# Antibody Fv mutations against a bacterial DNA polymerase beta protein

An arginine projected from a helix in the middle of the binding site, with loops from both antibody chains gathered around it. It belonged to the target, a bacterial DNA polymerase beta protein, possibly represented here by a single domain. All structures and binding changes below were computed, and none was measured in the lab.

Target: MIRLNSAQQNKLKKAGVIALFLFGSKALGVDGPLSDTDIAILLDKKVPEDQIFRKSVDYEYFISNLFPKIKDIEVTLLNNAPIGLQTTILREGKLLFCADYQKLADFREKTIILACDLLPFIQYHQQNFLNRFYANTT

Starting Fv: VH: QVQLQESGPGLVKPSETLSLTCAVSGYSVEDFQQIGWIRQPPGKGLEWIGSIDVLDIIRYNPSLKSRVTISVDTSKNQFSLKLSSVTAADTAVYYCAGSVDYSDSFDNWGQGTLVTVSS VL: QSVLTQPPSVSAAPGQKVTISCSGSSSNIGGYSVSWYQQLPGTAPKRLIYDNNKRSSGIPDRFSGSKSGTSATLGITGLQTGDEADYYCGTYDSSRYYVFGGGTKLEIK

The two are predicted to dock like this:
């Protein structure tokens, strides 16, 4: 549904955007009338920690101006997102734009490797929480 | 190699508009992460005037905001400063500057041009 | 008066070290990256440090930057007579304005 012309693509490339994803309820087709449009961007460079909030606001303004007919856009900086959200967006998101397919592929690979390395740790802590919960209720 | 060069009148009469141009060579003006103008009154410190970033967001010094316009001419690979209603307090060396990296700073500077506001 | 406070001047002998402070608030240094600029007499400023502690290309490692809370510091070791200059800190304030400190004149005596 969202389509980009050449001018929009050039602006994204110059802004350092490697890839643009639609995710959340609108990507899954389960959106309601009050649903935000969730956009994720993969940047060529990860934003330094003390610039994340400013850059998020700046990119949200930039993306909103690129798509003036789409209301309530929320932008996620994919590079800085938690690993669980990164994997969800890469798995379930719809790719709207890609400036460099090799860099996107490299990011997918790094994300999968990190997710696989952390999965046993995540499952262990989830099980310990459940075990403590049930022990306290019995 | 990136080079920035200021040009414009060195003398401006009070109440008129100060107008300067920065010519960019060795790099496209559109590809800077930000570009802007900084001034320095003789014997005093640096004062940021305003900037435009790669996302087309324009920011101005609030003390100058009502009098300042910064614009870009991509066809000439230049950007410009206009400062209206000048007084003697606007006498300064004017620098154009920008950054090509992802920093919130200015890593490329012109050599500066003195603008004197005098009758 | 700048919202970023620097000492007006500092002095030291060749070979010694000096620090130059830049004091701000949570709306600037506390939340945004700090840069440092050197202005040799009669020249345009040159960026020394960006992102709080990263040296620009070609800047020797005797120049260093740091940030703690709402204050930033430029350190210069092994002082040389060619380091005599004005030094400015710079950062964004409230995501809307770039601001420079008042400047510090380094004298090498």
């Amino acid at each position: 549904m969202i389509r980009l012309n050449s001018a929009q693509q050039n602006k994204l490339k110059k802004a350092g955007v490697i890839a643009l994803f639609l995710f959340g309820s609108k990507a899954l087709g389960v959106d309601g009338p009050l649903s935000d449009t969730d956009i994720a961007i993969l940047l060529d460079k990860k934003v330094p920690e003390d610039q994340i909030f400013r850059k998020s606001v700046d990119y949200e303004y930039f993306i909103s101006n690129l798509f003036p007919k789409i209301k309530d856009i929320e932008v996620t900086l994919l590079n800085n997102a938690p690993i669980g959200l990164q994997t969800t967006i890469l798995r379930e998101g719809k790719l709207l734009f890609c400036a460099d397919y090799q860099k996107l592929a490299d990011f997918r690979e790094k994300t999968i490797i990190l997710a696989c390395d952390l999965l046993p740790f995540i499952q262990y802590h989830q099980q310990n929480f459940l075990n403590r919960f049930y022990a306290n209720t019995t | 190699q990136v080079q920035l060069q200021e040009s414009g009148p060195g003398l401006v009469k009070p109440s008129e508009t100060l107008s300067l141009t920065c010519a960019v060579s060795g790099y496209s003006v559109e590809d800077f992460q930000q570009i802007g103008w900084i001034r320095q009154p003789p014997g005093k410190g640096l004062e940021w005037i305003g900037s435009i970033d790669v996302l087309d967001i324009i920011r101005y010094n609030p003390s100058l905001k009502s009098r300042v316009t910064i614009s870009v001419d991509t066809s000439k690979n230049q950007f410009s400063l206009k400062l209206s209603s000048v007084t003697a307090a606007d006498t300064a060396v004017y620098y154009c500057a920008g950054s090509v990296d992802y920093s919130d700073s200015f890593d490329n500077w012109g050599q500066g041009t003195l603008v004197t506001v005098s009758s | 008066q700048s919202v970023l406070t620097q000492p007006p001047s500092v002095s030291a002998a060749p070979g010694q070290k000096v620090t130059i402070s830049c004091s701000g608030s949570s709306s600037n240094i506390g939340g945004y990256s700090v840069s440092w600029y050197q202005q040799l007499p009669g020249t345009a400023p040159k960026r020394l440090i960006y992102d709080n502690n990263k040296r620009s290309s070609g800047i020797p490692d005797r120049f260093s930057g740091s940030k703690s809370g709402t204050s930033a510091t430029l350190g210069i070791t092994g002082l040389q007579t060619g380091d005599e200059a004005d030094y400015y800190c710079g950062t964004y304030d409230s995501s809307r304005y770039y601001v420079f400190g008042g400047g510090t004149k380094l004298e090498i005596k």

Numbering is sequential along each chain. Binder residues carry HC (heavy chain) or LC (light chain), and unprefixed residues are the target's.

The central arginine, Arg54, initially lay against LC Tyr32, LC Tyr92 and LC Ser95 and formed a salt bridge with HC Asp104. CDR-H2 covered Ala15, Asp58, Tyr59, Tyr61 and Phe62, while the light chain hydrogen-bonded to Asp50 and Gln51. Each trial was made on, and compared with, the best design so far, called the template.

## Trial 1: LC positions 32 and 33

LC p.Tyr32Ser + LC p.Ser33Thr — predicted effect: favorable for binding. In CDR-L1, LC Ser32 gave up the tyrosine's contact with Arg54 and only grazed Asp50. LC Thr33 kept the serine's hydrogen bond to Gln51 and lost the one to Asp50, but packed against both residues. Its extra methyl group may have improved the fit, although neither mutation was tested alone. Both entered the template.

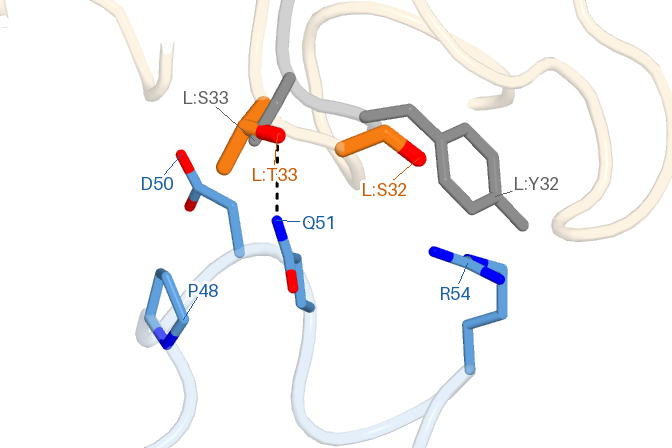
LC p.Tyr32Ser + LC p.Ser33Thr near Asp50, Gln51 and Arg54, with old side chains gray, new ones orange and target residues blue. The close-ups each come from a single predicted structure, whose polar contacts are dashed; the text counts only contacts that most of the models share.

## Trial 2: HC position 102

The predicted effect of HC p.Tyr102Arg on binding was favorable. The CDR-H3 tyrosine had rested on Lys45 in a target loop. Arginine made a salt bridge with Asp44 and hydrogen-bonded to the Ala15 backbone, while its own backbone bonded to Lys45. This polar reach plausibly outweighed changes at Arg54, which lost HC Asp104 and LC Tyr92 and met the like-charged LC Arg96. The mutation was kept.

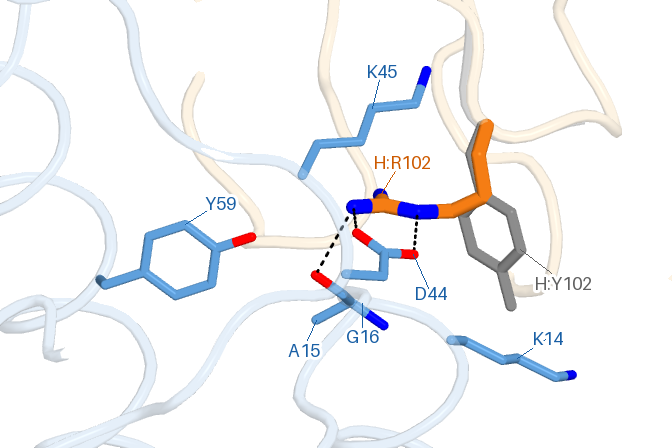
HC p.Tyr102Arg near Ala15, Asp44 and Lys45, with the old binder laid onto the new pose.

## Trial 3: HC position 57 and LC position 94

HC p.Ile57Tyr + LC p.Ser94Gly moved predicted binding sharply downward. HC Ile57 in CDR-H2 had touched Asp58 and Tyr61, whereas tyrosine reached only Tyr61. In CDR-L3, LC Gly94 lost the serine's backbone hydrogen bond to Arg54. Either a poorly fitting ring or a more flexible loop could have been responsible. The template stood.

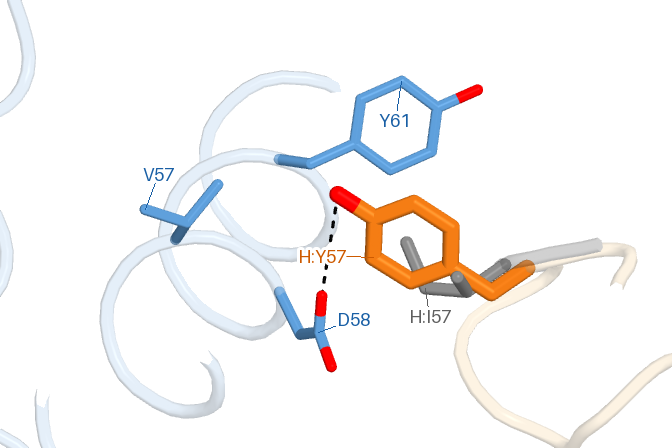
HC p.Ile57Tyr beside Val57, Asp58 and Tyr61.

## Trial 4: HC position 102 and LC position 96

HC p.Arg102Gly + LC p.Arg96Asn — predicted effect: unfavorable for binding. HC Gly102 made no lasting target contact. In CDR-L3, LC Asn96 replaced a like-charge encounter with hydrogen bonds to Arg54 and Asp58, and Arg54 regained HC Asp104 and LC Tyr92. Because those changes looked helpful, losing the HC arginine seemed the likelier cost. Neither mutation was kept.

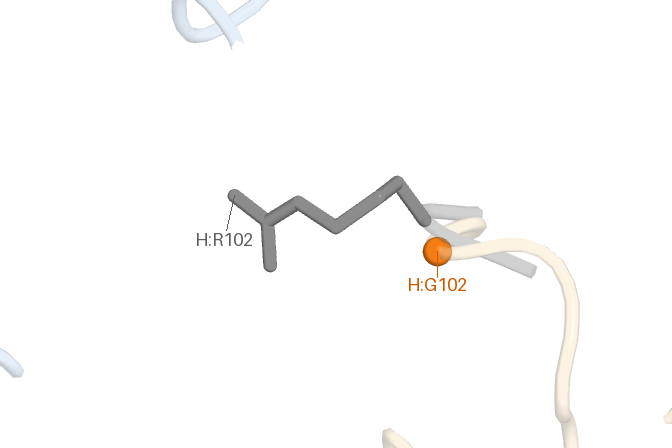
HC p.Arg102Gly, with the old binder laid onto the new pose and no target residue near enough to draw.

## Trial 5: HC position 55

The modelled effect of HC p.Leu55Tyr on binding was strongly unfavorable. The CDR-H2 leucine had nestled among Ala15, Asp58, Tyr59 and Phe62, and tyrosine kept all but Ala15. A long, flat ring apparently suited this mostly hydrophobic patch less well than a compact, branched side chain. New contacts elsewhere, including a salt bridge from LC Arg96 to Asp58, did not compensate, so leucine stayed.

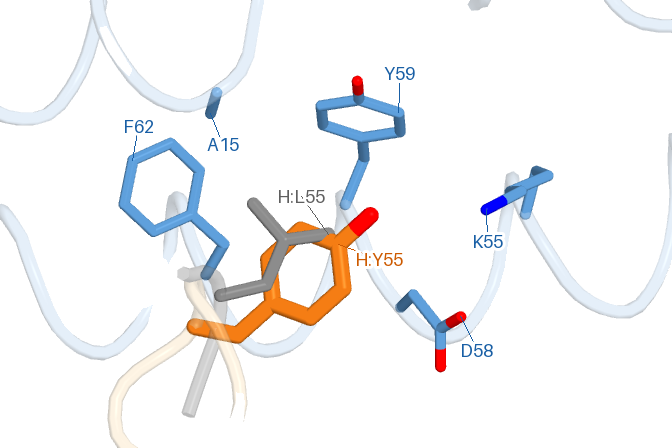
HC p.Leu55Tyr among Ala15, Asp58, Tyr59 and Phe62.

## Trial 6: HC position 54

For HC p.Val54Thr, the direction of predicted binding was steeply downward. This CDR-H2 valine had lain against Lys14 and Ala15, but threonine held only Lys14. HC Arg102 also lost its bond to the Ala15 backbone. The two side chains are nearly the same shape, which suggested that a hydroxyl was a poor substitute for a methyl at this nonpolar contact. Valine was retained.

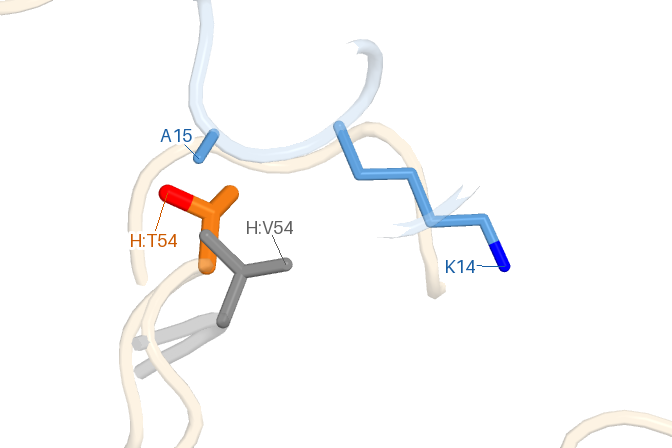
HC p.Val54Thr beside Lys14 and Ala15.

## Trial 7: HC position 55

HC p.Leu55Lys — expected effect: unfavorable for binding. Lysine preserved the leucine's contacts with Ala15, Tyr59 and Phe62, but lost Asp58 and formed no salt bridge with it. Its flexible hydrocarbon stem probably imitated leucine better than tyrosine had, while bringing an unpaired charge to the patch. The template was unchanged.

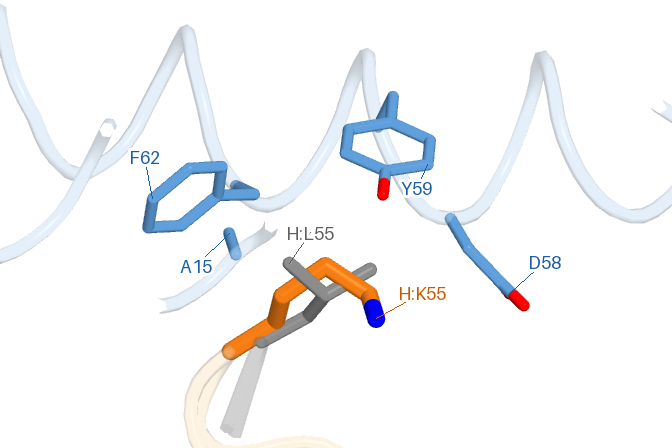
HC p.Leu55Lys among Ala15, Asp58, Tyr59 and Phe62.

## Trial 8: HC position 102 and LC position 31

The computed effect of HC p.Arg102Tyr + LC p.Gly31Glu on binding was unfavorable. The restored HC tyrosine leaned on Lys45 without the arginine's links to Asp44 and Ala15. In CDR-L1, LC Glu31 lost the glycine's backbone hydrogen bond to Gln51 and brushed the like-charged Asp50. Undoing trial 2 could explain the decline by itself, leaving the glutamate's share unknown. The pair was dropped.

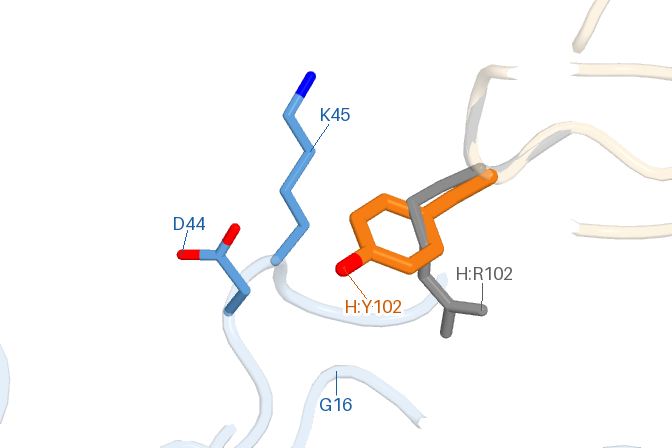
HC p.Arg102Tyr near Gly16, Asp44 and Lys45, with the old binder laid onto the new pose.

## Trial 9: HC positions 32 and 33

HC p.Phe32Met + HC p.Gln33Asp left predicted binding about level. Neither side chain at HC position 32, in CDR-H1, engaged the target steadily. HC Asp33 lost the glutamine's hydrogen bond to the Lys14 backbone, and HC Arg102 lost its bond to Ala15. Meanwhile Arg54 exchanged LC Arg96 for HC Asp104 and LC Tyr92, perhaps balancing those losses. The template stayed as it was.

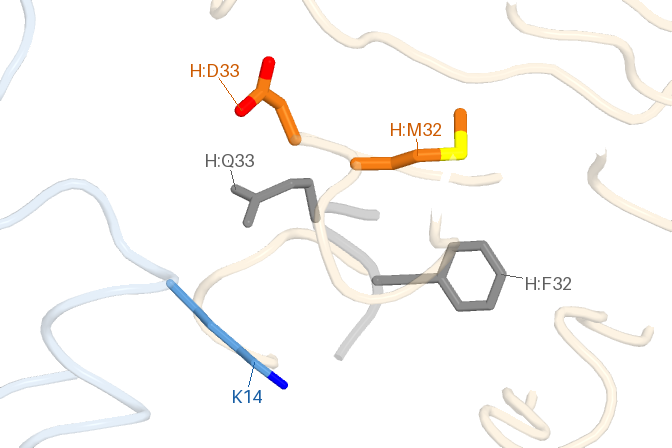
HC p.Phe32Met + HC p.Gln33Asp near Lys14.

## Trial 10: HC positions 33 and 102

HC p.Gln33Lys + HC p.Arg102Ser — predicted effect: unfavorable for binding. HC Lys33 lost the bond to Lys14, and HC Ser102 merely skimmed Gln51 instead of reaching Asp44. The pose shifted, and HC Val54 came off Ala15. Since trial 9 had tolerated losing the glutamine, the serine or the newly added positive charge seemed more likely at fault. Neither was carried forward.

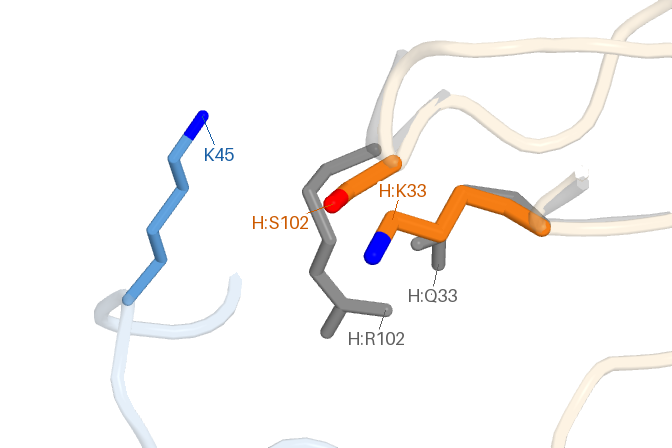
HC p.Gln33Lys + HC p.Arg102Ser near Lys45, with the old binder laid onto the new pose.

## Trial 11: HC position 54 and LC position 96

The predicted effect of HC p.Val54Leu + LC p.Arg96Trp on binding was strongly unfavorable. The old side chains had touched Lys14 and Ala15 (HC Val54) and Arg54 (LC Arg96). The mutant could not be placed reliably on the target, so its contacts offered no explanation. Both replacements were bulkier, making crowding possible but unproven. The template stood.

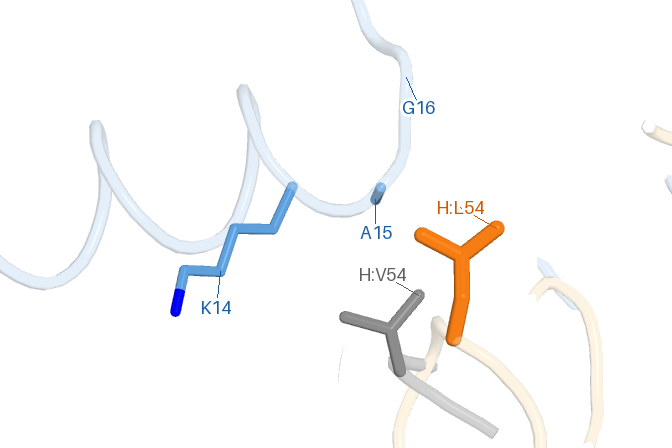
HC p.Val54Leu near Lys14, Ala15 and Gly16.

## Trial 12: LC positions 32 and 95

With LC p.Ser32Asp + LC p.Ser95Ile, predicted binding moved upward. LC Ser32 had scarcely reached Gln51, whereas aspartate formed a salt bridge with Arg54. In CDR-L3, LC Ile95 extended the serine's Arg54 contact to the hydrophobic Phe53 and Val57. Arg54 also regained HC Asp104 and LC Tyr92 and shed LC Arg96, though HC Arg102 lost its Ala15 bond. Charge pairing and nonpolar cover may both have helped, and the pair joined the template.

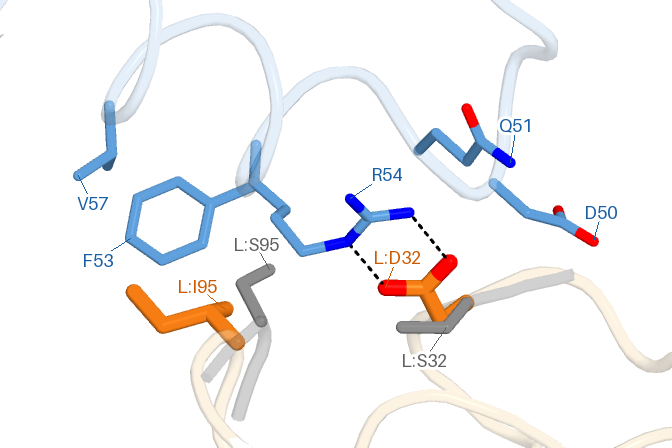
LC p.Ser32Asp + LC p.Ser95Ile near Phe53, Arg54 and Val57, with the old binder laid onto the new pose.

## Trial 13: HC position 104

HC p.Asp104Pro — predicted effect: neutral for binding. The CDR-H3 aspartate had formed salt bridges with Arg54 and Lys55. Proline gave these up and sat against Gln51 and Arg54, while LC Asp51 gained a hydrogen bond to Gln51. The bridges thus appeared replaceable, perhaps because LC Asp32 already paired with Arg54. With no gain, aspartate stayed.

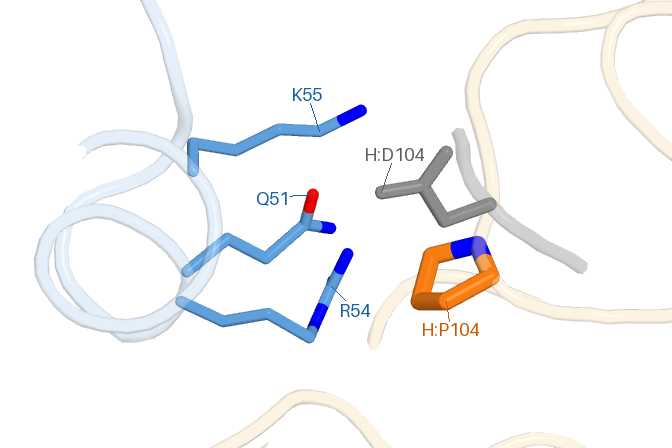
HC p.Asp104Pro beside Gln51, Arg54 and Lys55.

## Trial 14: HC positions 57 and 102

The modelled effect of HC p.Ile57Met + HC p.Arg102Trp on binding was unfavorable. HC Met57 kept the isoleucine's contacts with Asp58 and Tyr61. HC Trp102 lay on Gly16 and Lys45 but could not form the salt bridge with Asp44. As with tyrosine, an aromatic ring seemed a weaker match for this charged loop, though methionine may have contributed. Both were discarded.

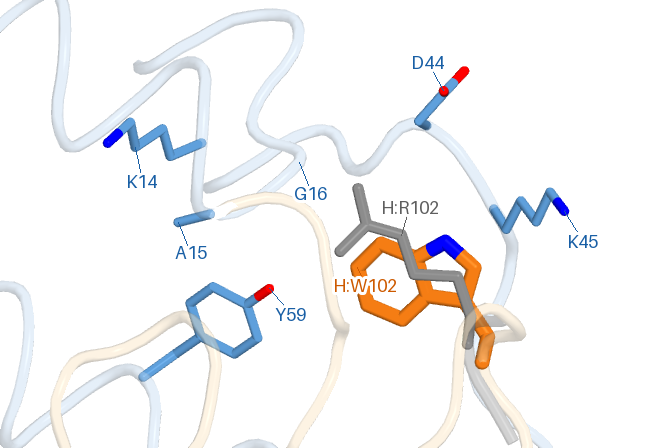
HC p.Arg102Trp near Gly16, Asp44 and Lys45.

## Trial 15: HC position 102 and LC position 51

HC p.Arg102Asn + LC p.Asp51His gave predicted binding no clear direction. HC Asn102 kept the Lys45 contact but lost the Asp44 salt bridge. In CDR-L2, LC His51 settled against Pro48, which the aspartate had only grazed. Either asparagine was an adequate substitute or histidine offset its cost, so the salt bridge was not indispensable in this combination. The template was unchanged.

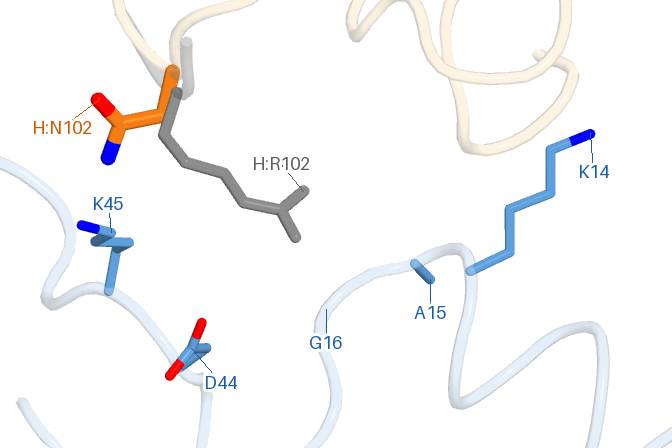
HC p.Arg102Asn near Asp44 and Lys45.

## Trial 16: LC positions 32 and 33

LC p.Asp32Ser + LC p.Thr33Ser — expected effect: unfavorable for binding. LC Ser32 lost the salt bridge with Arg54. LC Ser33 still hydrogen-bonded to Gln51, but no longer fitted against it and Asp50 as threonine had. The result supported the earlier CDR-L1 changes without separating their contributions, and aspartate and threonine stayed.

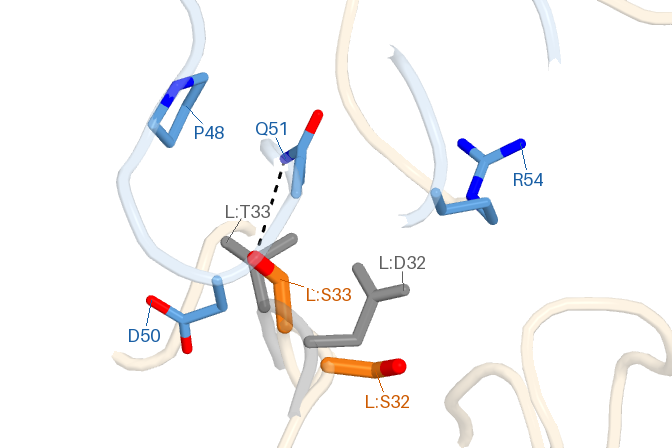
LC p.Asp32Ser + LC p.Thr33Ser near Asp50, Gln51 and Arg54.

## Trial 17: HC positions 103 and 104

The computed effect of HC p.Ser103Leu + HC p.Asp104Tyr on binding was strongly unfavorable. HC Leu103 lost the serine's backbone hydrogen bond to Gln51. HC Tyr104 traded salt bridges for contact with Gln51, Arg54 and Lys55 and a hydrogen bond to Asp58. Nearby, HC Arg102 let go of Asp44 and Lys45. Since proline had been tolerated at HC position 104, added bulk disturbing CDR-H3 seemed a better explanation than lost charge alone. The pair was not kept.

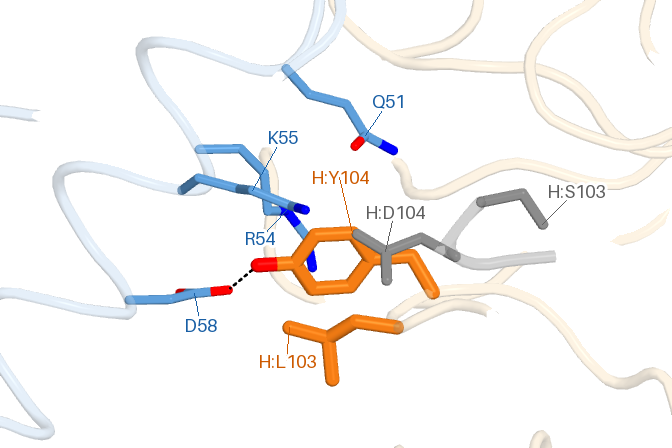
HC p.Ser103Leu + HC p.Asp104Tyr near Gln51, Arg54, Lys55 and Asp58.

## The resulting design

The best design overall came from trial 12. Relative to the start, it carried HC p.Tyr102Arg + LC p.Tyr32Asp + LC p.Ser33Thr + LC p.Ser95Ile. It was predicted to bind far better, with a confidently modelled interface.

Final Fv: VH: QVQLQESGPGLVKPSETLSLTCAVSGYSVEDFQQIGWIRQPPGKGLEWIGSIDVLDIIRYNPSLKSRVTISVDTSKNQFSLKLSSVTAADTAVYYCAGSVDRSDSFDNWGQGTLVTVSS VL: QSVLTQPPSVSAAPGQKVTISCSGSSSNIGGDTVSWYQQLPGTAPKRLIYDNNKRSSGIPDRFSGSKSGTSATLGITGLQTGDEADYYCGTYDSIRYYVFGGGTKLEIK

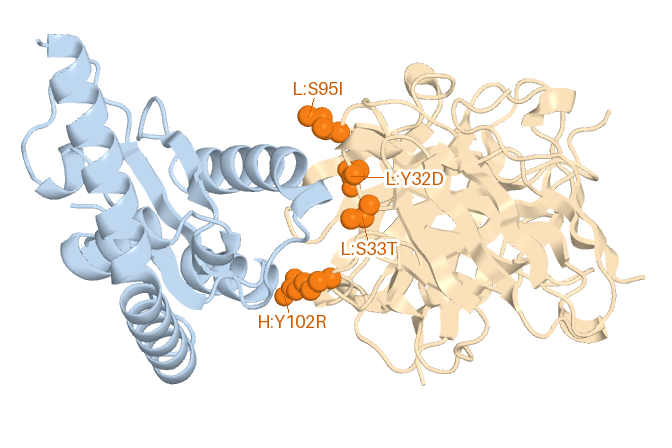
The final complex, with the target pale blue, the binder pale orange and side chains differing from the start as orange spheres.

## What the predictions favored for this target

The predictions favored compact aliphatic side chains in CDR-H2: HC Val54 on Lys14 and Ala15, and HC Leu55 among Ala15, Tyr59 and Phe62. The evidence was clearest here, since single polar, charged or aromatic replacements all lowered predicted binding. HC Ile57 against Tyr61 fitted the pattern, but was changed only in pairs.

Around Arg54, the models favored an acidic LC Asp32 together with a hydrophobic LC Ile95 covering Phe53 and Val57, with LC Thr33 against Asp50 and Gln51. At the Asp44 loop they preferred arginine at HC position 102, matched only by asparagine accompanied by LC His51. HC position 104 accepted aspartate or proline. Salt bridges from HC Glu30 to Lys14, HC Arg59 to Asp58 and LC Lys67 to Asp50 persisted but went untested.

The changes to avoid, by these predictions, were a hydroxyl at HC position 54, a ring or positive charge at HC position 55, an aromatic or very small residue at HC position 102, and bulky side chains at HC positions 103 and 104 together.